Engineer: The target is a nucleoside diphosphate kinase from an unclassified Elusimicrobiota bacterium, an enzyme that moves phosphate between nucleotides. The site is chemically mixed: a greasy, aromatic patch sits beside several positive charges, with a few acids and some polar loop residues in between. A binder has to bury the greasy part, answer the positive charges, and avoid stranding its own charges or polar groups. Here are the two chains.

Target: MKQRTCILIKPDGIEKKVIGQILTRFEDQGFQLLGIKMVPANQEKLENFYSEHKGKTFYDHFLNFMLSGPIVATVWEGEDIILRSRQIIGATNSKEAEIGSLRNLYGTDNRKNLVHGSDSSISAEREIKIMFHESELCLNRDCALGLNEPSQTKVP

Starting binder, 82 residues: MPSVAEIVAEADSAEMANWALYEIFIQYARQKRGGEDPGMTTEEYFEEADGMTNSEILAFIEEQVSDEEDREALRELRELLQ

A model of the two together, with the target as the first chain:
Amino acid sequence: MKQRTCILIKPDGIEKKVIGQILTRFEDQGFQLLGIKMVPANQEKLENFYSEHKGKTFYDHFLNFMLSGPIVATVWEGEDIILRSRQIIGATNSKEAEIGSLRNLYGTDNRKNLVHGSDSSISAEREIKIMFHESELCLNRDCALGLNEPSQTKVP
Amino acid sequence: MPSVAEIVAEADSAEMANWALYEIFIQYARQKRGGEDPGMTTEEYFEEADGMTNSEILAFIEEQVSDEEDREALRELRELLQ
Repeated sequence: MKQRTCILIKPDGIEKKVIGQILTRFEDQGFQLLGIKMVPANQEKLENFYSEHKGKTFYDHFLNFMLSGPIVATVWEGEDIILRSRQIIGATNSKEAEIGSLRNLYGTDNRKNLVHGSDSSISAEREIKIMFHESELCLNRDCALGLNEPSQTKVP
Repeated sequence: MPSVAEIVAEADSAEMANWALYEIFIQYARQKRGGEDPGMTTEEYFEEADGMTNSEILAFIEEQVSDEEDREALRELRELLQ
């Protein structure tokens, strides 16, 4: 079953100038990019994104890190993409991440761990809705390219 | 102050487990320094933890925890961090 996932490049990944390397890894797996944008630090949006953690002991410190700079938000589609993207990303602590994973190659430590990846299809769909309007997603590639005749009747 | 077990119970993912680990670290690092260094900032404690592996942070905490519920929570936290 094809799934969607939400991948965020965190402020440390942007500072390290490895956006391209990260995107390439997902493209090399054959995942389809459906949306991408750089967003400035936005407290309301990140509080919504992480709302299930509001009131937890670590919440404010975690949120402050995510607000320390802009992020790049992306949406991808692919077969078993939730599990496969998390394997590409690697273990949460970059110092212990699997050799060849994104966090092993480009991450720094526990906090500066480069990327966020959705942990389930349910979480992914919620996260996508928070970060993107439907109009920002390219859900039908044929329509997005503008190369097809307008006479076709099926719509996704 | 929340207990180790209470903080670990808040972590429902590897990423949140990582931040829970940092919160617990800060609690015990502050206690160990007592009032001898009251001006140390949260960021300074975080920078100290940034130089450590998860195993090193857990070992630091485990040396100071005697409560069985908290010890079990640390074992659970280790599992979540993988």

What holds them together at the outset?

Analyst: First, a caution: the structures and the binding changes discussed here all come from a structure prediction model, and nothing was measured in a lab. In the starting model, helix 2 of the binder lies across the target's aromatic patch. M16 and W19 cover F58 and F62, and W19 also reaches H61, F65 and R111. Acids surround that core: binder E15 pairs with target K10, D12 with K56, and E43 and D50 with R111. At the far end, N54 on helix 4 meets the target's N93, E96 and N110.

Engineer: Start with E15→K, on helix 2. E15 makes a salt bridge with the target's K10 and rests against F62. Any predicted binding benefit from the swap?

Analyst: None. It's a predicted liability, plainly worse, so the parent stays as it was. K15 turns to the target's E52 and D119, and the binder shifts in its pose. The likely reason is charge: a lysine here would repel K10 where the glutamate attracted it.

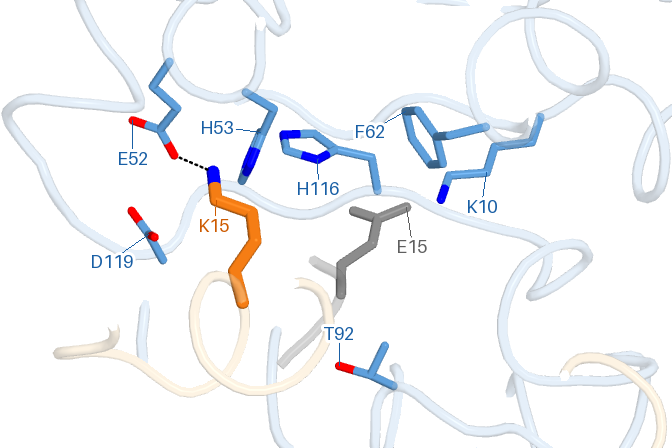
E15→K, shown with target residues K10, E52, H53, F62, T92, H116 and D119; the old side chain is gray, the new one orange and the target's residues blue. Throughout, dashed lines are the polar contacts of just the one model drawn; the description keeps to bonds found in a majority of the models.

Engineer: Now a candidate with two mutations, P2→A and F46→W. P2, in the loop at the start of the chain, only grazes the target's T57. F46, on helix 3, lies against H61 and R111. Which way does predicted affinity move?

Analyst: Downward, by a plain margin, and the parent is kept. A2 still grazes T57 and W46 still covers H61 and R111, though the neighbouring T42 loses its contact with H61. Tryptophan's extra bulk may crowd that neighbour, but the two mutations came together, so neither can be blamed alone.

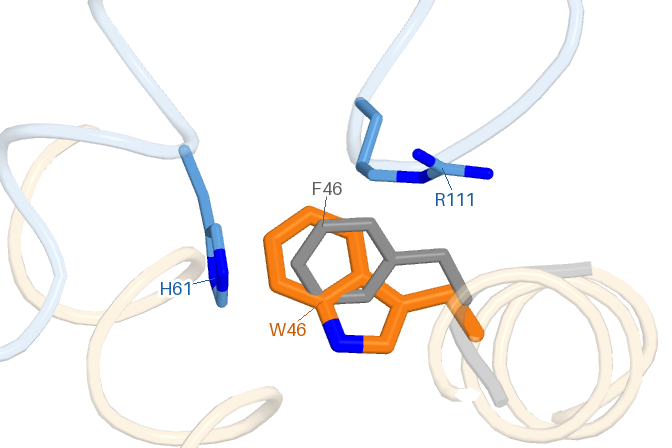
F46→W, with target residues H61 and R111.

Engineer: Another pair, on helix 4: N54→I and S55→D. N54 hydrogen-bonds to the target's N93 and N110, and its backbone bonds to E96. S55 just brushes E96. Could this pair boost binding?

Analyst: Yes, it likely does; the prediction is plainly better, and both mutations go into the parent. I54 now rests against N110 alone, and D55 has no steady contact with the target. On paper the interface has lost hydrogen bonds, so the contacts don't explain the gain. One possibility is that a nonpolar side chain pays less than asparagine does for leaving water.

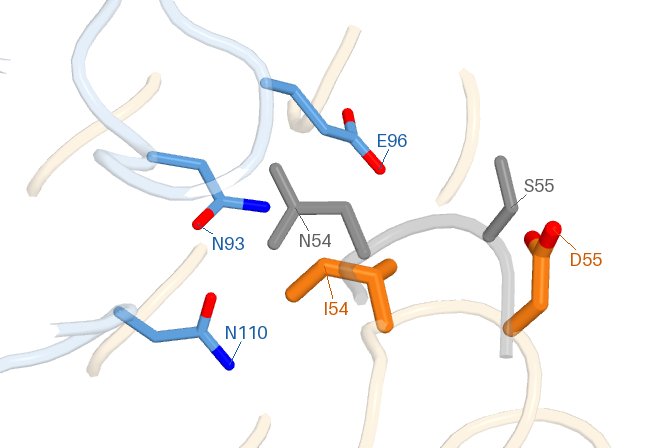
N54→I and S55→D, with target residues N93, E96 and N110.

Engineer: On helix 3, take E43→D together with F46→L. E43 forms a salt bridge with the target's R111, and F46 covers H61 and R111. Describe the change in predicted affinity.

Analyst: Predicted affinity falls, plainly, and the parent stands. D43 no longer holds R111 steadily, and L46 keeps R111 but lets go of H61. Aspartate is one carbon shorter than glutamate, which may leave its charge out of reach. The leucine may matter as well, and this candidate can't separate them.

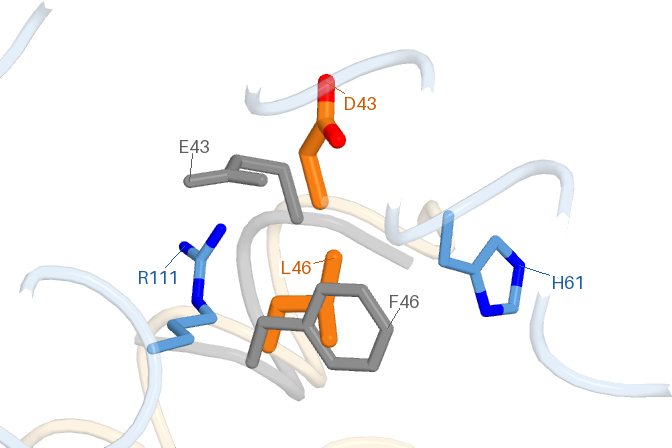
F46→L and E43→D, with target residues H61 and R111.

Engineer: D12→W, in the loop before helix 2. D12 has a salt bridge with the target's K56 but also sits near E52, a like charge. How does the substitution alter the interaction?

Analyst: The predicted interaction is greatly diminished, and the parent is unchanged. W12 lies against E52 and H53, and the salt bridge to K56 is gone. The likely reason is that lost charge pair, which the tryptophan's new contacts don't seem to repay, even with the repulsion from E52 removed.

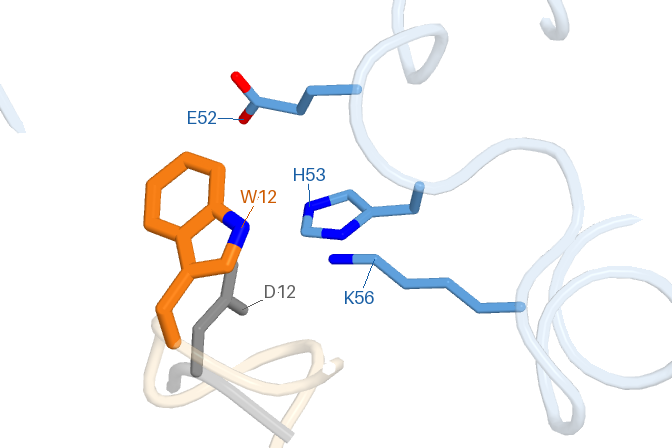
D12→W, with target residues E52, H53 and K56.

Engineer: Back to position 15, with E15→Y. In the current parent, E15 pairs with K10 and lies against T92. Is there any predicted benefit?

Analyst: None; it's a severe liability in the prediction, and the parent keeps its glutamate. That happens despite a wealth of contacts: Y15 hydrogen-bonds to K10 and to the backbone of R111, and it touches F62, T92, R111 and N113. The likely shortfall is charge, since tyrosine is neutral and can't balance K10 as glutamate does.

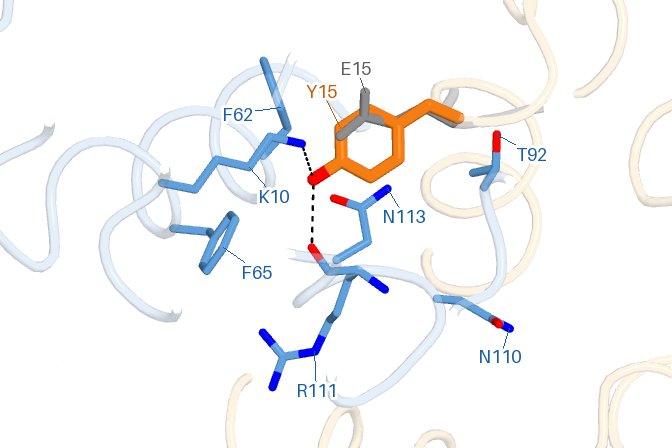
E15→Y, with target residues K10, F62, F65, T92, N110, R111 and N113.

Engineer: G51→Q, at the end of helix 3. The glycine merely skims the target's K95. Which direction does predicted affinity take?

Analyst: Nowhere; it stays about level, and the parent is not changed. Q51 skims K95 just as the glycine did. With so little contact before or after, a neutral side chain probably has little to act on here.

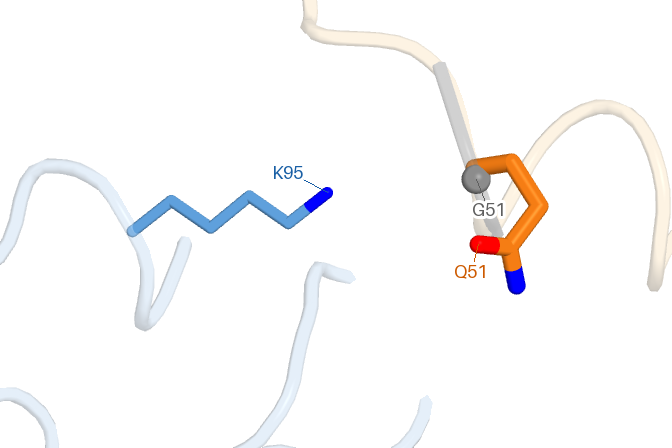
G51→Q, with target residue K95.

Engineer: P2→A again, this time with W19→F. P2 still only grazes T57. W19, on helix 2, spans F58, H61, F62, F65 and R111 of the target. Could this pair strengthen binding?

Analyst: No, it likely weakens it, and by a lot, so the parent stays. F19 keeps F58 and F62 but loses H61, F65 and R111, while A2 has no steady contact. Phenylalanine is smaller than tryptophan and probably covers too little of the aromatic patch. P2→A came along too, so the blame isn't strictly isolated.

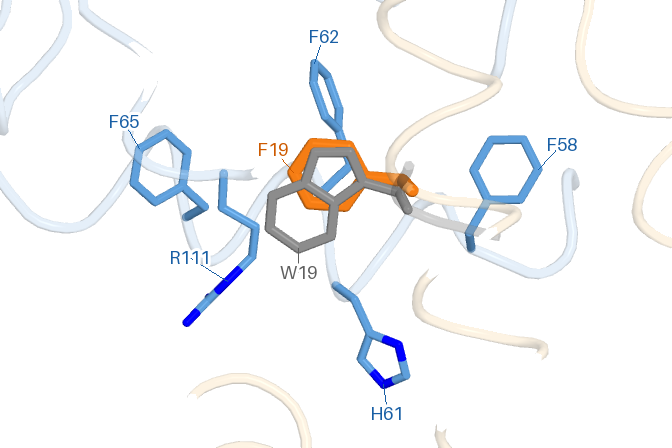
W19→F, with target residues F58, H61, F62, F65 and R111.

Engineer: Two on the first helices: I7→L and N18→H. I7 rests against T57. In this parent, N18 only brushes the target's T92, N93 and N110. What happens to predicted affinity?

Analyst: Predicted affinity falls steeply, and neither mutation is kept. L7 still rests against T57, and H18 presses more firmly on T92, N93 and N110, yet A20 loses its contact with F58. The added contact at 18 brought no predicted gain, and the contacts don't show clearly why. Nor can the two mutations be told apart.

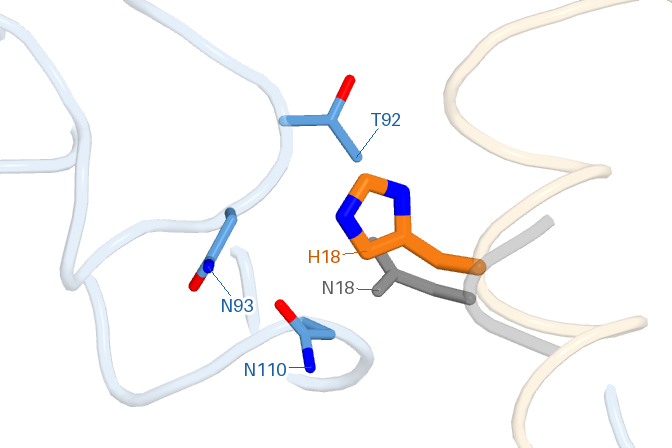
N18→H, with target residues T92, N93 and N110.

Engineer: Now E15→Q with E23→D, both on helix 2. E15 pairs with K10 and touches T92. E23 hydrogen-bonds to H61 and lies against T57 and F58. What does the pair do to the interaction?

Analyst: It is predicted to be much weakened, and the parent holds. Q15 only brushes F62 and no longer engages K10. D23 keeps its hydrogen bond to H61 and its contact with F58, but loses T57. Glutamine is close to glutamate in size but uncharged, so the lost charge opposite K10 is a likely factor, with E23→D possibly adding to it.

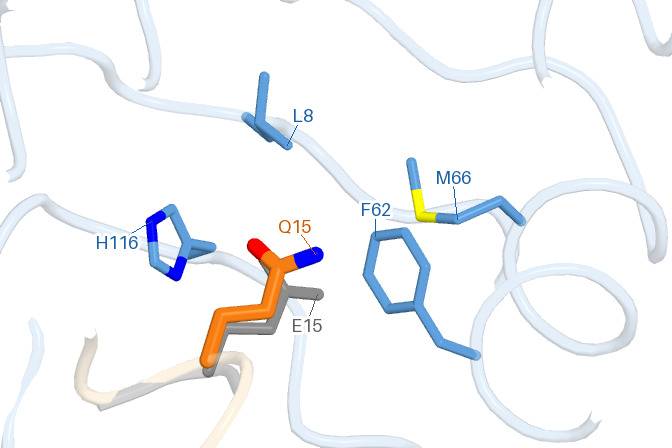
E15→Q, the old binder laid onto the new pose, with target residues L8, F62, M66 and H116.

Engineer: E15→L, on its own. The old residue is the same glutamate, paired with K10 and touching T92. Does leucine bring any predicted benefit?

Analyst: No. It's another heavy predicted liability, and the parent is untouched. The model can't place this candidate reliably on the target, so there are no new contacts to interpret. A plausible reason is that leucine has no charge to offer K10.

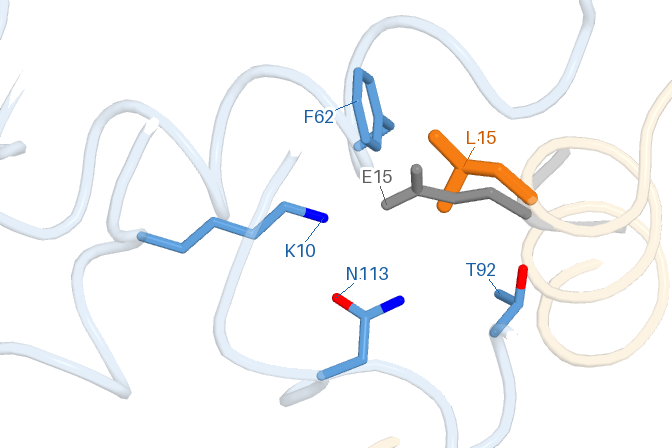
E15→L, the variant laid onto the earlier design's pose, with target residues K10, F62, T92 and N113.

Engineer: N18→I, also alone. N18 lightly brushes T92, N93 and N110. Does predicted affinity go up or down?

Analyst: Upward, plainly, and I18 joins the parent. It settles against T92, N93, N110 and R111. Nearby, the binder's Y22 gains a hydrogen bond to N110 and E15 gains one to N113. Isoleucine is nonpolar, so it can probably fill this spot without the cost of burying an amide that was making only slight contact.

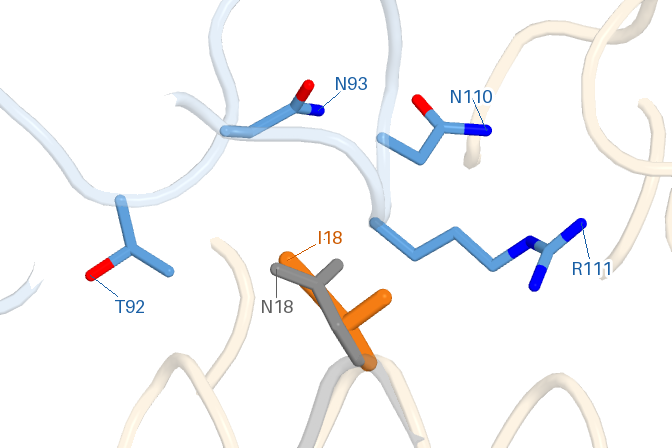
N18→I, with target residues T92, N93, N110 and R111.

Engineer: M16→F and I26→L, both on helix 2. M16 lies against the target's H53, F58 and F62, while I26 has no steady contact. Could the pair boost binding?

Analyst: Yes, a plain predicted gain, and both mutations enter the parent. F16 keeps all three of those neighbours and adds Y50; L26 just grazes H61. An aromatic ring suits a pocket lined with other aromatic residues, which makes F16 the likelier contributor. Still, the pair was tried only together.

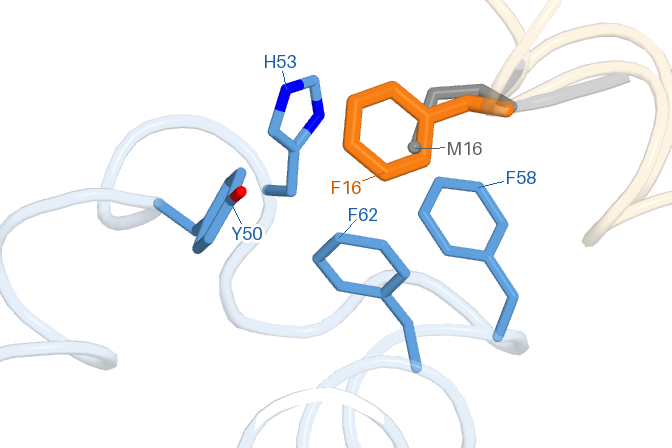
M16→F, with target residues Y50, H53, F58 and F62.

Engineer: E23→R, on helix 2. E23 hydrogen-bonds to H61 and touches T57, F58 and H61. Describe the predicted change.

Analyst: Predicted affinity drops sharply, and E23 stays in the parent. R23 keeps only T57, losing the hydrogen bond to H61 and the contact with F58. Reversing the charge on a side of the target already rich in positive residues is a likely cause.

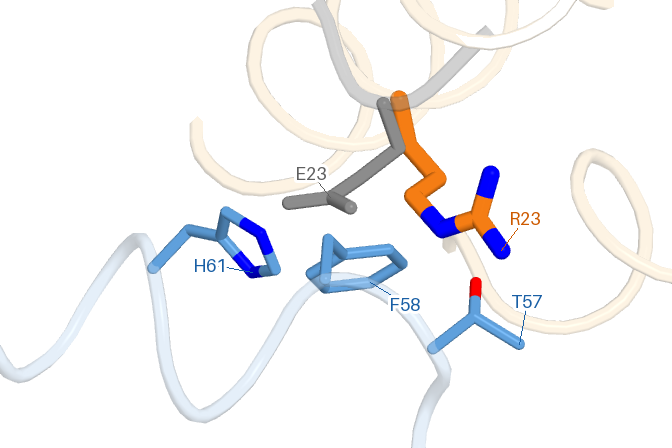
E23→R, with target residues T57, F58 and H61.

Engineer: I57→H, on helix 4. I57 does little more than brush N110. How does the substitution alter the interaction?

Analyst: It is strongly diminished in the prediction, and the parent keeps I57. The model gives no trustworthy placement for this candidate, so its contacts can't be read. I57 touched the target so lightly that the contacts don't explain the size of the drop. Putting a polar ring in place of a greasy side chain may disturb the binder itself, but that is a guess.

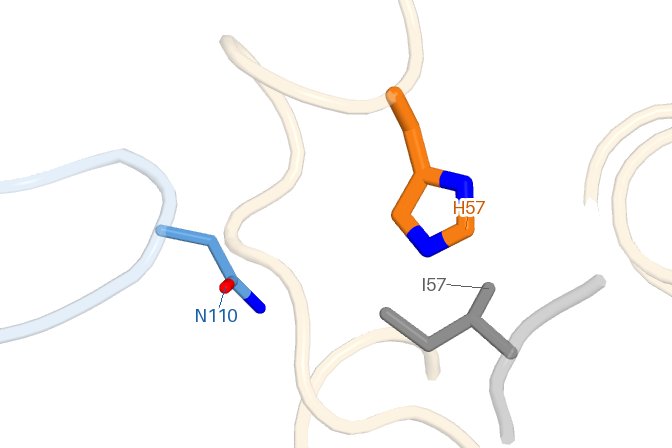
I57→H, the variant laid onto the earlier design's pose, with target residue N110.

Engineer: Position 15 once more: E15→F. The glutamate holds K10 and touches T92. Any predicted benefit from an aromatic ring there?

Analyst: None; it's a large predicted liability, and the parent stays. F15 reaches Y50 and F62, but F16 then loses its own contact with Y50, and the salt bridge to K10 disappears. The ring finds aromatic company, but it probably can't make up for the missing negative charge.

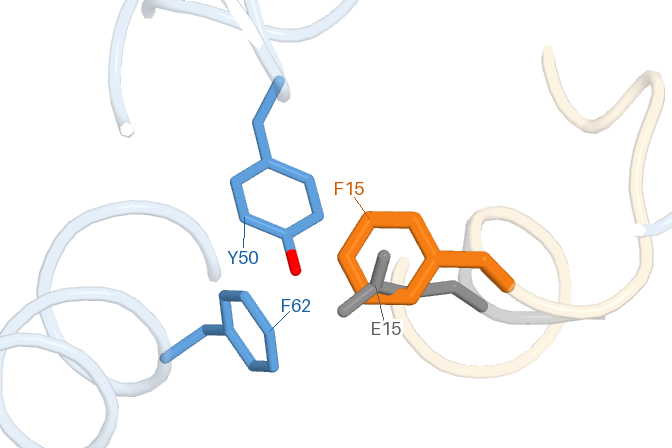
E15→F, the old binder laid onto the new pose, with target residues Y50 and F62.

Engineer: I7→V with E43→N. I7 rests against T57, and E43 makes its salt bridge with R111. Which way does predicted affinity go?

Analyst: Sharply downward, and neither mutation is taken up. V7 still rests against T57, but N43 has no steady contact, the pose shifts, and D50 loses its salt bridge with K112. Asparagine is neutral, so the lost charge pairing with R111 is a likely contributor, though I7→V can't be cleared.

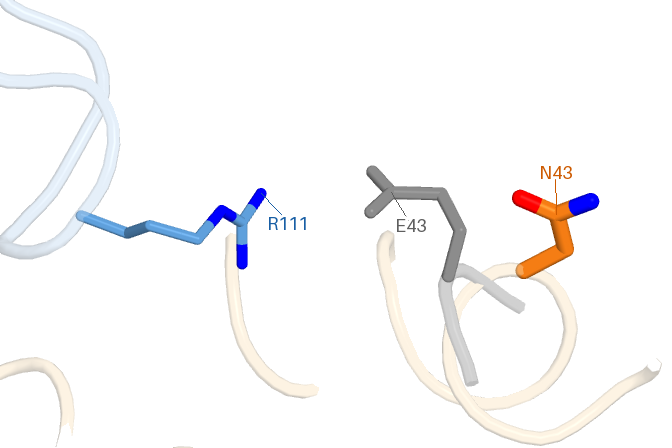
E43→N, with target residue R111.

Engineer: So where does the parent end up?

Analyst: It carries five mutations from the start: M16→F, N18→I, I26→L, N54→I and S55→D. It is predicted to bind far better than the starting design, and its modelled interface is a confident one. Whether it binds in reality is unknown.

Final binder: MPSVAEIVAEADSAEFAIWALYEIFLQYARQKRGGEDPGMTTEEYFEEADGMTIDEILAFIEEQVSDEEDREALRELRELLQ

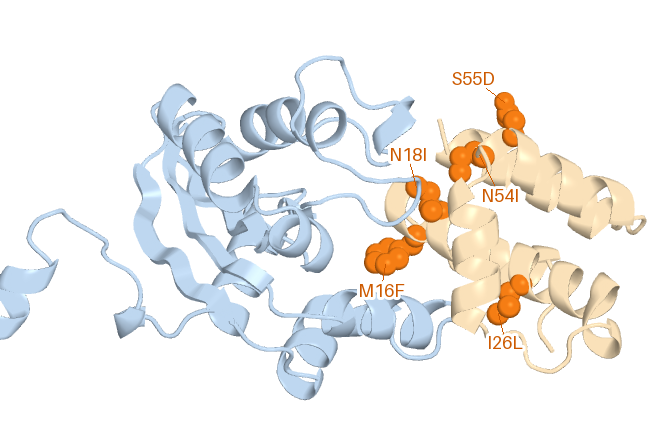
The whole final complex, with the target in pale blue, the binder in pale orange, and the side chains that differ from the start as orange spheres.

Engineer: What does this target want from a binder, then?

Analyst: The predictions favor a greasy, aromatic center ringed by well-placed acids. In the center, binder W19 covers F58, H61, F62, F65 and R111, and F16 sits among Y50, H53, F58 and F62. Large aromatic side chains look best at both positions, with the doubt that each was tested alongside a second mutation. F46, against H61 and R111, also looks worth keeping, since tryptophan and leucine both came out worse there, again in company.

Around that center, the predictions favor negative charge facing the target's positive residues. Position 15 is the clearest case: lysine, tyrosine, glutamine, leucine and phenylalanine all lose ground against the glutamate that pairs with K10, though glutamine was tested with a partner. D12 does the same job for K56. E43 does it for R111, where even aspartate seems a poor stand-in, though both replacements there were tested in pairs. E23 is best left as glutamate, bonded to H61, and arginine there should be avoided.

Along the polar edge near N110, the predictions favor small greasy side chains over asparagine: isoleucine at 18, tested alone, and probably at 54, tested with S55→D. I57 should stay too, for reasons the contacts don't reveal.

The broader lesson is not to count contacts. Y15 touched more of the target than the glutamate did and was still predicted to be far worse, while I54 gave up hydrogen bonds in a pair that was predicted to be better. Keep the charges that have partners, keep the aromatic center large, and be wary of polar side chains that only brush the surface.